How does a protein grip a helical surface crowded with charge? This site on a DUF1311 domain-containing protein from Paracoccaceae is rich in glutamates, interspersed with arginines and small nonpolar patches. A binder must compensate for the water it strips from those charges.

The target: MRLAVLTAAVGLALSGAAAAQDIDFDIQPTLDCIEEAPRSDHRPICVGEAAQACVRRLRGAGPVDISLCMEQETRYWARRMETALDAMEEKAKAADEAFAKTEMAEKVPFELTEDLALMQTAWEDWREKRCAFEAMLHRGTPDASLAAAWCMVRRTGAQALFLERAVAQD

The starting binder, a nanobody: QVQLQESGGGLVQPGGSLRLSCAASGDVGEIYRIGWYRQSPGKQRELVATINQYGNAIHVYSVKGRFTISRENAKNAWYLQMNSLKPEDTGVYYCHARRWFKQSSWGQGTQVTVSS

Folding the sequences together gives this model.
Amino acid sequence: MRLAVLTAAVGLALSGAAAAQDIDFDIQPTLDCIEEAPRSDHRPICVGEAAQACVRRLRGAGPVDISLCMEQETRYWARRMETALDAMEEKAKAADEAFAKTEMAEKVPFELTEDLALMQTAWEDWREKRCAFEAMLHRGTPDASLAAAWCMVRRTGAQALFLERAVAQD
Amino acid sequence: QVQLQESGGGLVQPGGSLRLSCAASGDVGEIYRIGWYRQSPGKQRELVATINQYGNAIHVYSVKGRFTISRENAKNAWYLQMNSLKPEDTGVYYCHARRWFKQSSWGQGTQVTVSS
């Protein structure tokens, strides 16, 4: 009964059980890489350094543990991305209100708030399809789930950095 | 898996109101974005409104000021309040949920018909 419970717990552990709680994840390697980047458009290459450092600290790790390291950095970037998106929405609302008062508003019927929504939802759909495609390049092997998880880290971090740059523009 | 069930569609006259509901069941813990989409006959499904896990909502231009997306965390439910309905709002309305590390899910849709 204890062995059957442990097997069932391991089977359910992918949703954040003991393996996730044992992973020592530190975002600092990614942040250090970004701080050292010579230009802002080079910073996306740094995404994933912390996940890789997390993987190097694992012992006897299988694909599940490796994916959990990648999920930790993905969740970090997801928080930054959503914060930047919220800030961009507020900036876009103010910009649309100001533009609506100009004579150009009759000639340009587009809104920045709508373009933001369309861009972000299209990007989320693209990321899902892109990462599914990258996993399918490895179909039938353990590498499929790792490829998807790595894709999620890279794409989510790059989008977060892009949105932060958009917020910072005057 | 996440199962999404839309409700609240129907026939309404121009200028009327409807409130659509999307109830989620199953593995709901990782939902980070809900969207309402609509599909008019012969056209592709298009975004109407979206809301993230923190409650930040964005609406497309054609419905801004008329439609409001909202969430009720305690019930795993999301809503689309539709006011000042127009004939061009006619279509099948779908709820869509995005989850971290899982494929996104669609509801089966609810028909909205705005006709005089």

Numbering runs sequentially along each chain, not by an antibody scheme. All structures and binding effects here are computed rather than measured.

## Design 1: two nonpolar contacts

Briefly, what does I58P/F101I do to binding? It is predicted to impair it severely. The binder's Ile58 in CDR2 rests against target Glu89 and Ala117, and its Phe101 in CDR3 against Glu71, Thr74 and Arg75. The variant has no reliable pose. Proline may distort the backbone, or isoleucine may fit poorly.

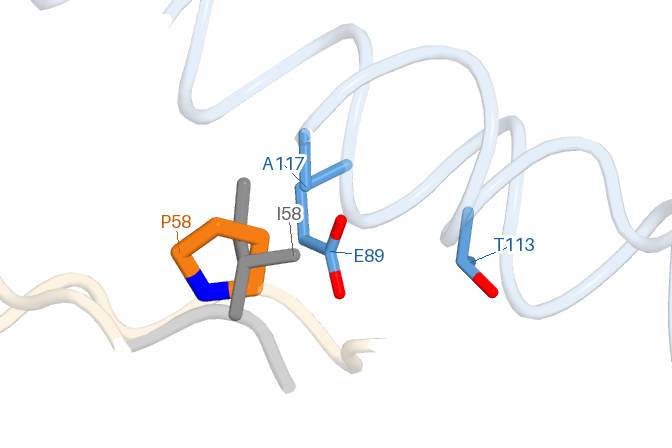
I58P on the earlier pose near target Glu89, Thr113 and Ala117, with the old side chain gray, the new orange and target residues blue. Each close-up shows one of several predicted models, with close polar atoms joined by dashes; the text counts only contacts that most of the models share.

## Design 2: CDR1 charges

What is the binding consequence of E30Q/R33N? Greatly reduced predicted binding. Binder Glu30 forms a salt bridge with target Arg75, as binder Arg33 does with Glu82 and Glu124. Neutral amides cannot preserve these pairings, perhaps explaining why no convincing complex emerges.

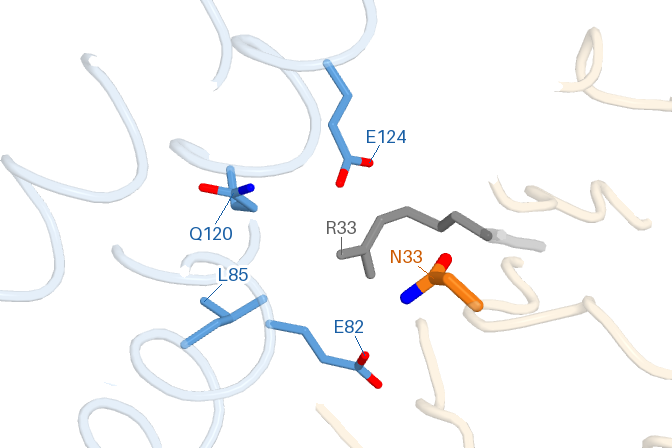
R33N near target Glu82, Leu85 and Glu124.

## Design 3: a CDR3 serine

Would one anticipate S104G binding less well than the running best? Yes, far weaker binding is predicted. Binder Ser104 hydrogen-bonds to target Glu128 through both backbone and side chain. Glycine removes the hydroxyl and may loosen the loop, and the variant's placement is uncertain.

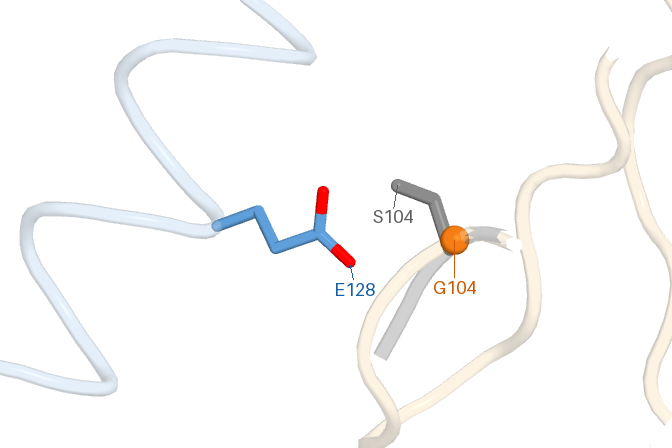
S104G beside target Glu128.

## Design 4: CDR2 and the CDR3 aromatics

Does Q53R/W100Y/F101S enhance binding? Yes, predicted binding improves greatly, making this the running best. Binder Trp100 lies against target Ala78 and Met152, whereas Tyr100 meets Arg75, Ala78 and Arg79. Ser101 keeps phenylalanine's contacts with Glu71 and Arg75 but loses Thr74. Neither residue at binder position 53 makes a steady contact here.

The pose also shifts: binder Tyr32 trades target Arg127 for Glu82, and binder Arg33 leaves Glu124 and gains Leu85 and Asp86. Smaller CDR3 side chains may permit this reseating, but no single substitution can take the credit.

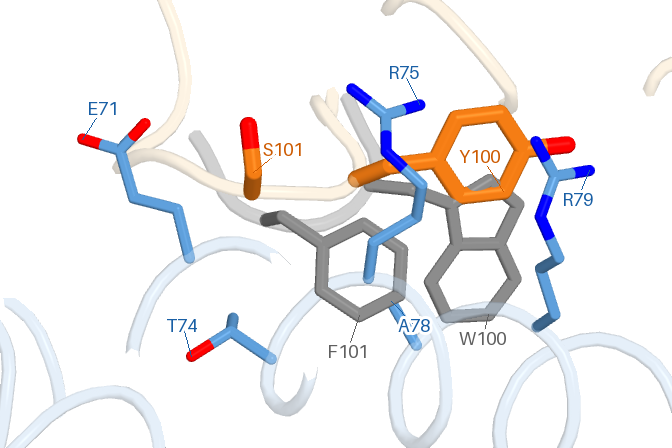
W100Y/F101S near target Glu71, Arg75, Ala78 and Arg79, with the old binder laid onto the new pose.

## Design 5: amide to acid

What about N56D and binding? Essentially no predicted effect, so it is not kept. Asn56 in the binder's CDR2 only grazes target Glu90 and Lys93, and aspartate finds no lasting partner.

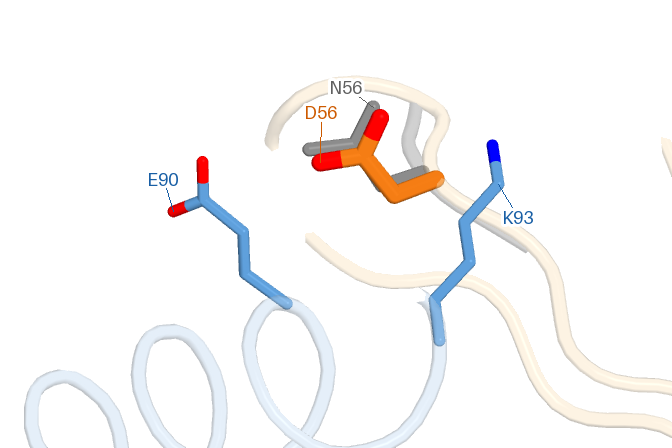
N56D near target Glu90 and Lys93.

## Design 6: arginine to leucine

What does R33L mean for binding? A steep predicted reduction. Binder Arg33 now pairs with target Glu82, Asp86 and Glu89 while leaning on Leu85. Leucine yields no dependable pose, suggesting that nonpolar contact alone cannot satisfy this acidic cluster.

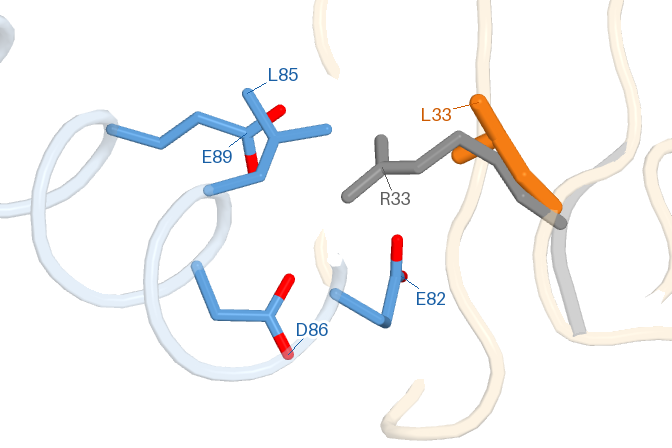
R33L on the earlier pose, near target Glu82, Leu85, Asp86 and Glu89.

## Design 7: position 104 again

Would one anticipate S104G weakening the present running best? No, better binding is predicted, and the substitution is carried forward. In the shifted pose, binder Ser104 no longer bonds to target Glu128, and serine and glycine alike merely brush Glu124. That may explain why the earlier penalty disappears, though the contacts do not explain the gain.

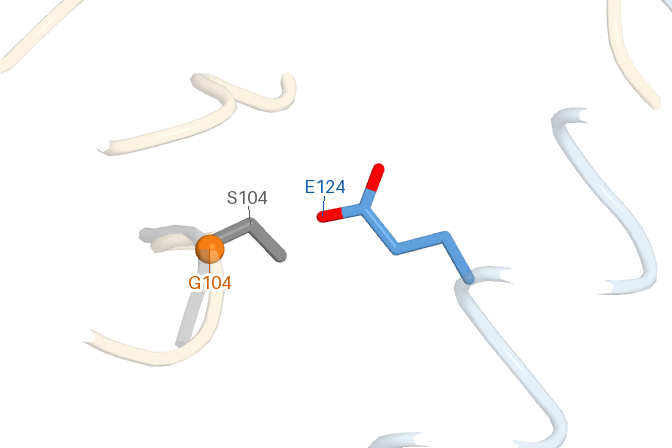
S104G beside target Glu124.

## Design 8: two rings and a serine

Does Y32S/H96T/S101L enhance binding? No, predicted binding falls sharply, with no trustworthy pose. The binder's Tyr32 contacts target Glu82, its His96 contacts Glu124, and its Ser101 contacts Glu71 and Arg75. Removing the rings may cost packing, or leucine may crowd its charged neighbours.

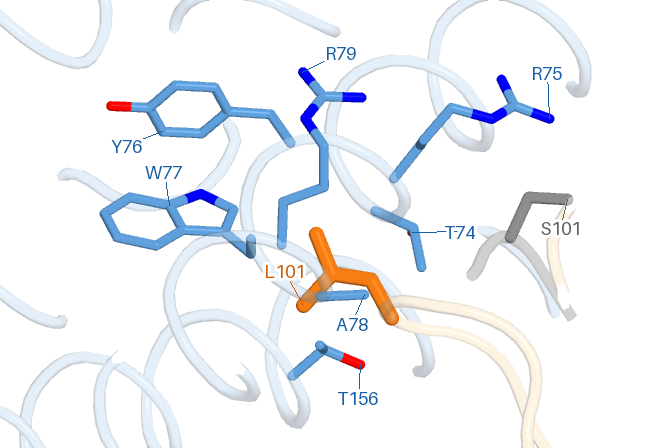
S101L on the earlier pose, near target Thr74, Arg75 and Ala78.

## Design 9: three polar positions

How does E30W/K102Y/Q103N affect binding? It is expected to impair it badly, and the variant cannot be placed reliably. Aromatics remove the charges pairing binder Glu30 with target Arg75 and binder Lys102 with target Glu71. Asparagine may also fall short of the target's Arg127 backbone, to which Gln103 hydrogen-bonds.

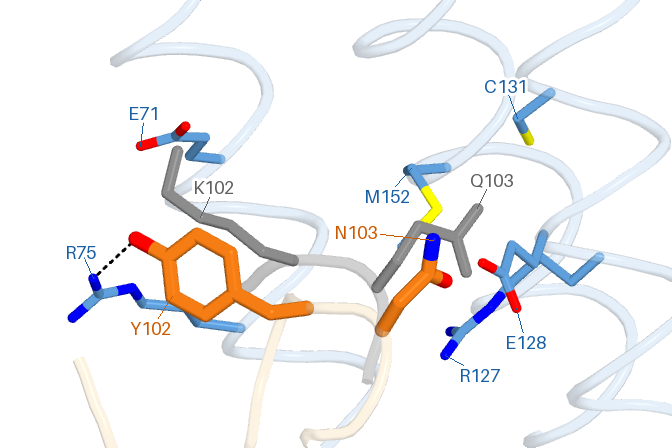
K102Y/Q103N near target Glu71, Arg127, Glu128 and Met152.

## Design 10: two bases and a tyrosine

What follows for binding from R33G/Y100N/K102R? A large predicted loss, without a credible pose. Arginine preserves the charge that binder Lys102 offers target Glu71. Likelier causes are losing Arg33's salt bridges or Tyr100's packing against target Arg75, Ala78 and Arg79.

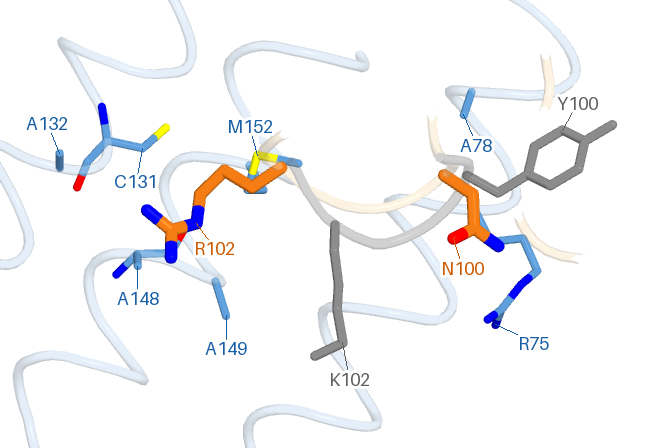
Y100N/K102R on the earlier pose, near target Arg75, Ala78, Cys131 and Met152.

## Design 11: CDR1 neighbours and Ser101

Should Y32I/R33H/S101T bind less well than the running best? Yes, much weaker binding is predicted, and the pose is unresolved. Shorter and mostly neutral, histidine probably cannot replace binder Arg33 among the target's acids. Tyr32's contact with target Glu82, and Ser101's with Glu71 and Arg75, may suffer too.

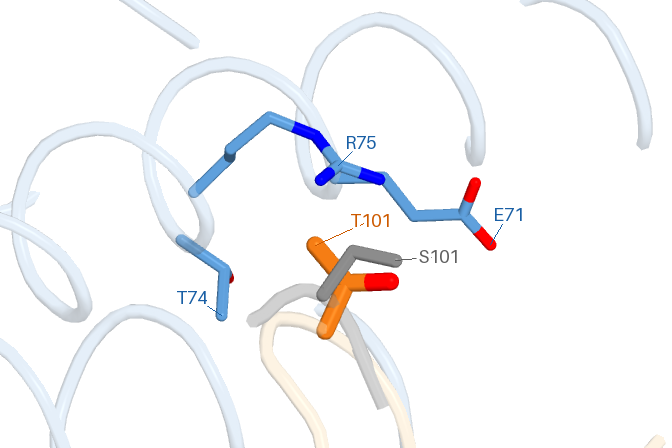
S101T near target Glu71, Thr74 and Arg75.

## Design 12: tyrosine to methionine

Does Y100M enhance binding? No, it greatly reduces predicted binding. Methionine still reaches target Arg75 and Arg79 but loses Ala78. Target Glu82 also exchanges a salt bridge with binder Arg53, present in the running best, for one with Arg98. A flat ring plausibly fits among the target's arginines better than a flexible chain.

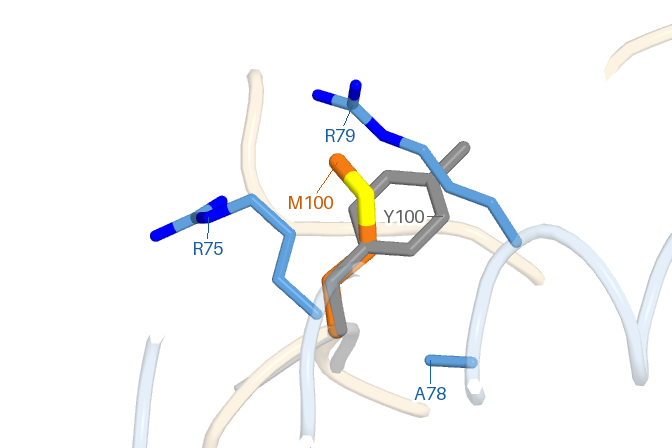
Y100M near target Arg75, Ala78 and Arg79.

## Design 13: a CDR3 arginine

And R98H, does binding change? Hardly, by prediction, so the running best stands. Histidine still packs against target Glu124, with a hydrogen bond replacing the salt bridge. Binder Tyr100 gains a hydrogen bond to target Glu82, while binder Arg33 and Arg53 lose bridges to Glu82 and Asp86 respectively. Charge at position 98 appears dispensable.

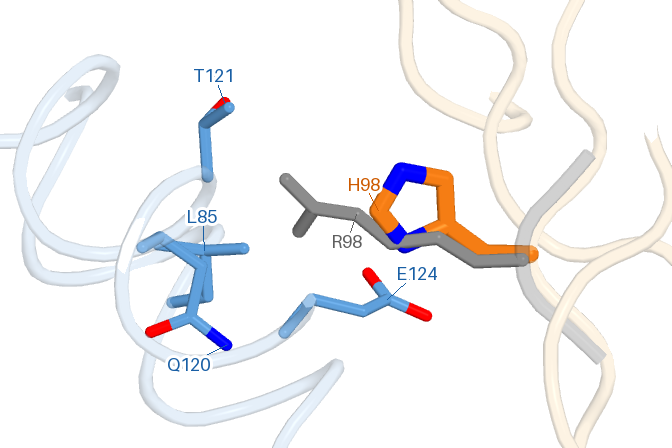
R98H near target Thr121 and Glu124.

## Design 14: a larger CDR2 ring

What is the consequence of Y54W? Predicted binding is about unaltered, and the substitution is left behind. Binder Tyr54 skims target Asp86, whereas tryptophan lies against Glu82 and Asp86. Asp86 gains a hydrogen bond from binder Asn56 but loses its bridges to Arg33 and Arg53, so the changes may cancel.

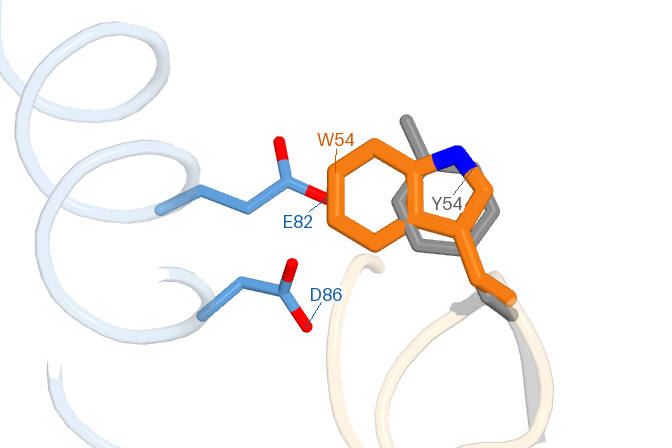
Y54W near target Glu82 and Asp86.

## Design 15: glutamine to proline

Would one expect Q103P to bind less well than the running best? Yes, weaker binding is predicted. Binder Gln103 hydrogen-bonds to the target's Arg127 backbone and rests on Glu128 and Met152. Proline retains only the Met152 contact.

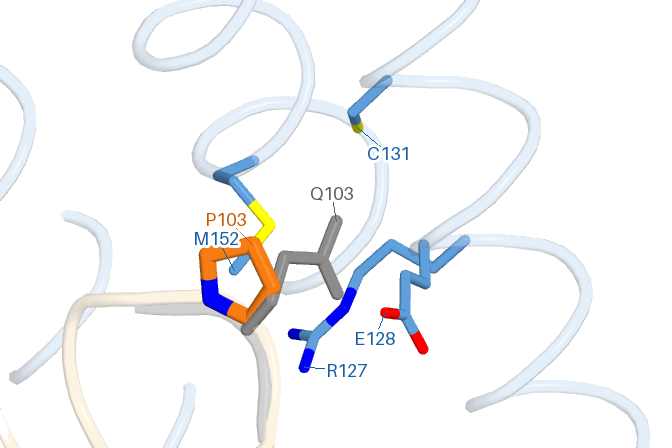
Q103P near target Arg127, Glu128 and Met152.

## Design 16: glutamine to alanine

Does Q103A enhance binding? No, it reduces predicted binding. Alanine loses the same hydrogen bond and scarcely reaches target Glu128 and Met152, while binder Arg53 loses its bridge to Asp86. Since alanine and proline both fall short, the missing glutamine seems a better explanation than proline's rigidity alone.

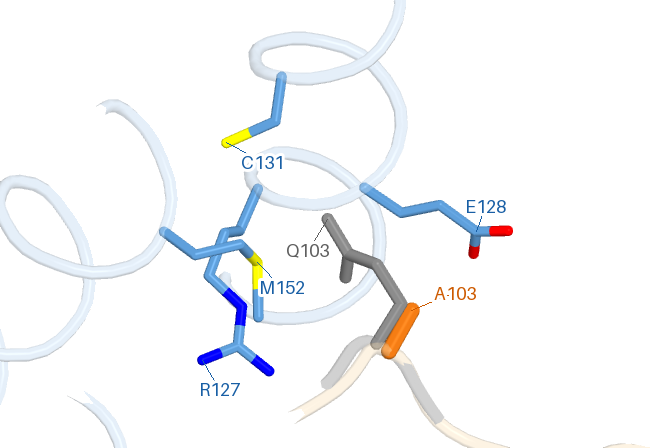
Q103A near target Arg127, Glu128 and Met152.

## Design 17: a glycine and two charges

What does Y32G/Y100D/Q103K do to binding? It is predicted to impair it heavily, leaving no clear pose. The binder loses the rings lying against target Glu82 and the Arg75 to Arg79 stretch, along with the glutamine bonded to Arg127. The new charges apparently cannot compensate.

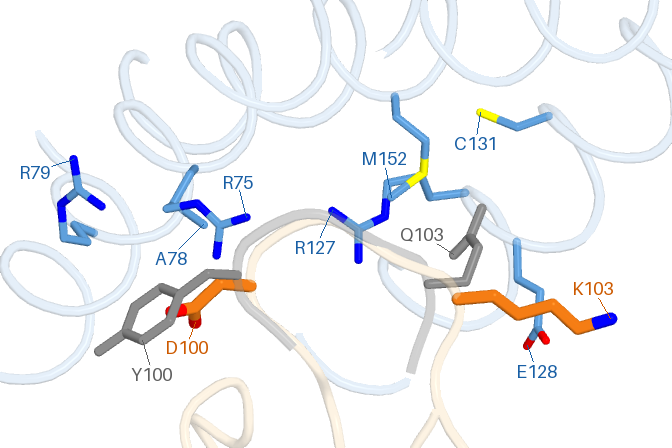
Y100D/Q103K near target Arg75, Arg79, Arg127 and Glu128.

## Design 18: exchanging rings and charges

What is the binding consequence of Y54R/R98F? Enhanced predicted binding, giving a new running best. Binder Arg54 loses tyrosine's faint touch on target Asp86 and has no steady partner. Phe98 keeps the packing against target Glu124 without the salt bridge.

Elsewhere, binder His96 and Tyr100 gain hydrogen bonds to target Glu124 and Glu82 respectively, and framework Leu47 meets target Thr121. Binder Arg33 loses its bridge to Glu82, and Arg53 its bridge to Asp86. Better seating or longer-range attraction from Arg54 could contribute, but neither substitution is tested alone.

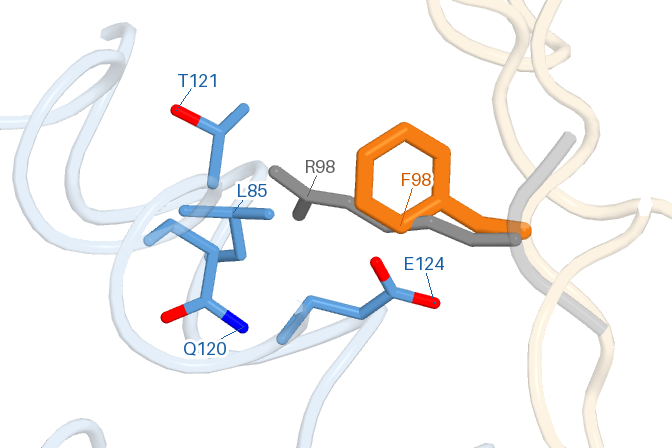
R98F near target Leu85, Thr121 and Glu124.

## What the target asks of a binder

The overall best is design 18, which carries Q53R/Y54R/R98F/W100Y/F101S/S104G and is predicted to bind far better than the start, with a confidently modelled interface.

Its sequence: QVQLQESGGGLVQPGGSLRLSCAASGDVGEIYRIGWYRQSPGKQRELVATINRRGNAIHVYSVKGRFTISRENAKNAWYLQMNSLKPEDTGVYYCHAFRYSKQGSWGQGTQVTVSS

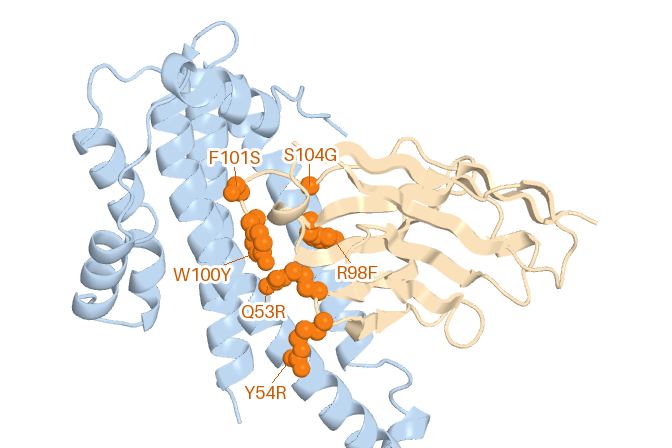
The final complex, with the target pale blue, the binder pale orange and side chains differing from the start as orange spheres.

So what do the predictions favor? Chiefly, a long cation at binder position 33, arginine, facing target Asp86 and Glu89; a tyrosine ring at 100 against Arg75, Ala78 and Arg79; and a glutamine at 103 reaching the Arg127 backbone. Binder Glu30 and Lys102 add salt bridges and Tyr32 and Ile58 add packing, though these are only ever changed alongside other positions.

Binder positions 54, 56 and 98 tolerate the changes tried, and glycine at 104 is favored only in the shifted pose. The predictions argue against neutralizing Arg33, removing the ring at 100 or shortening Gln103, and suggest that on this acidic surface a charge's value depends on where it sits.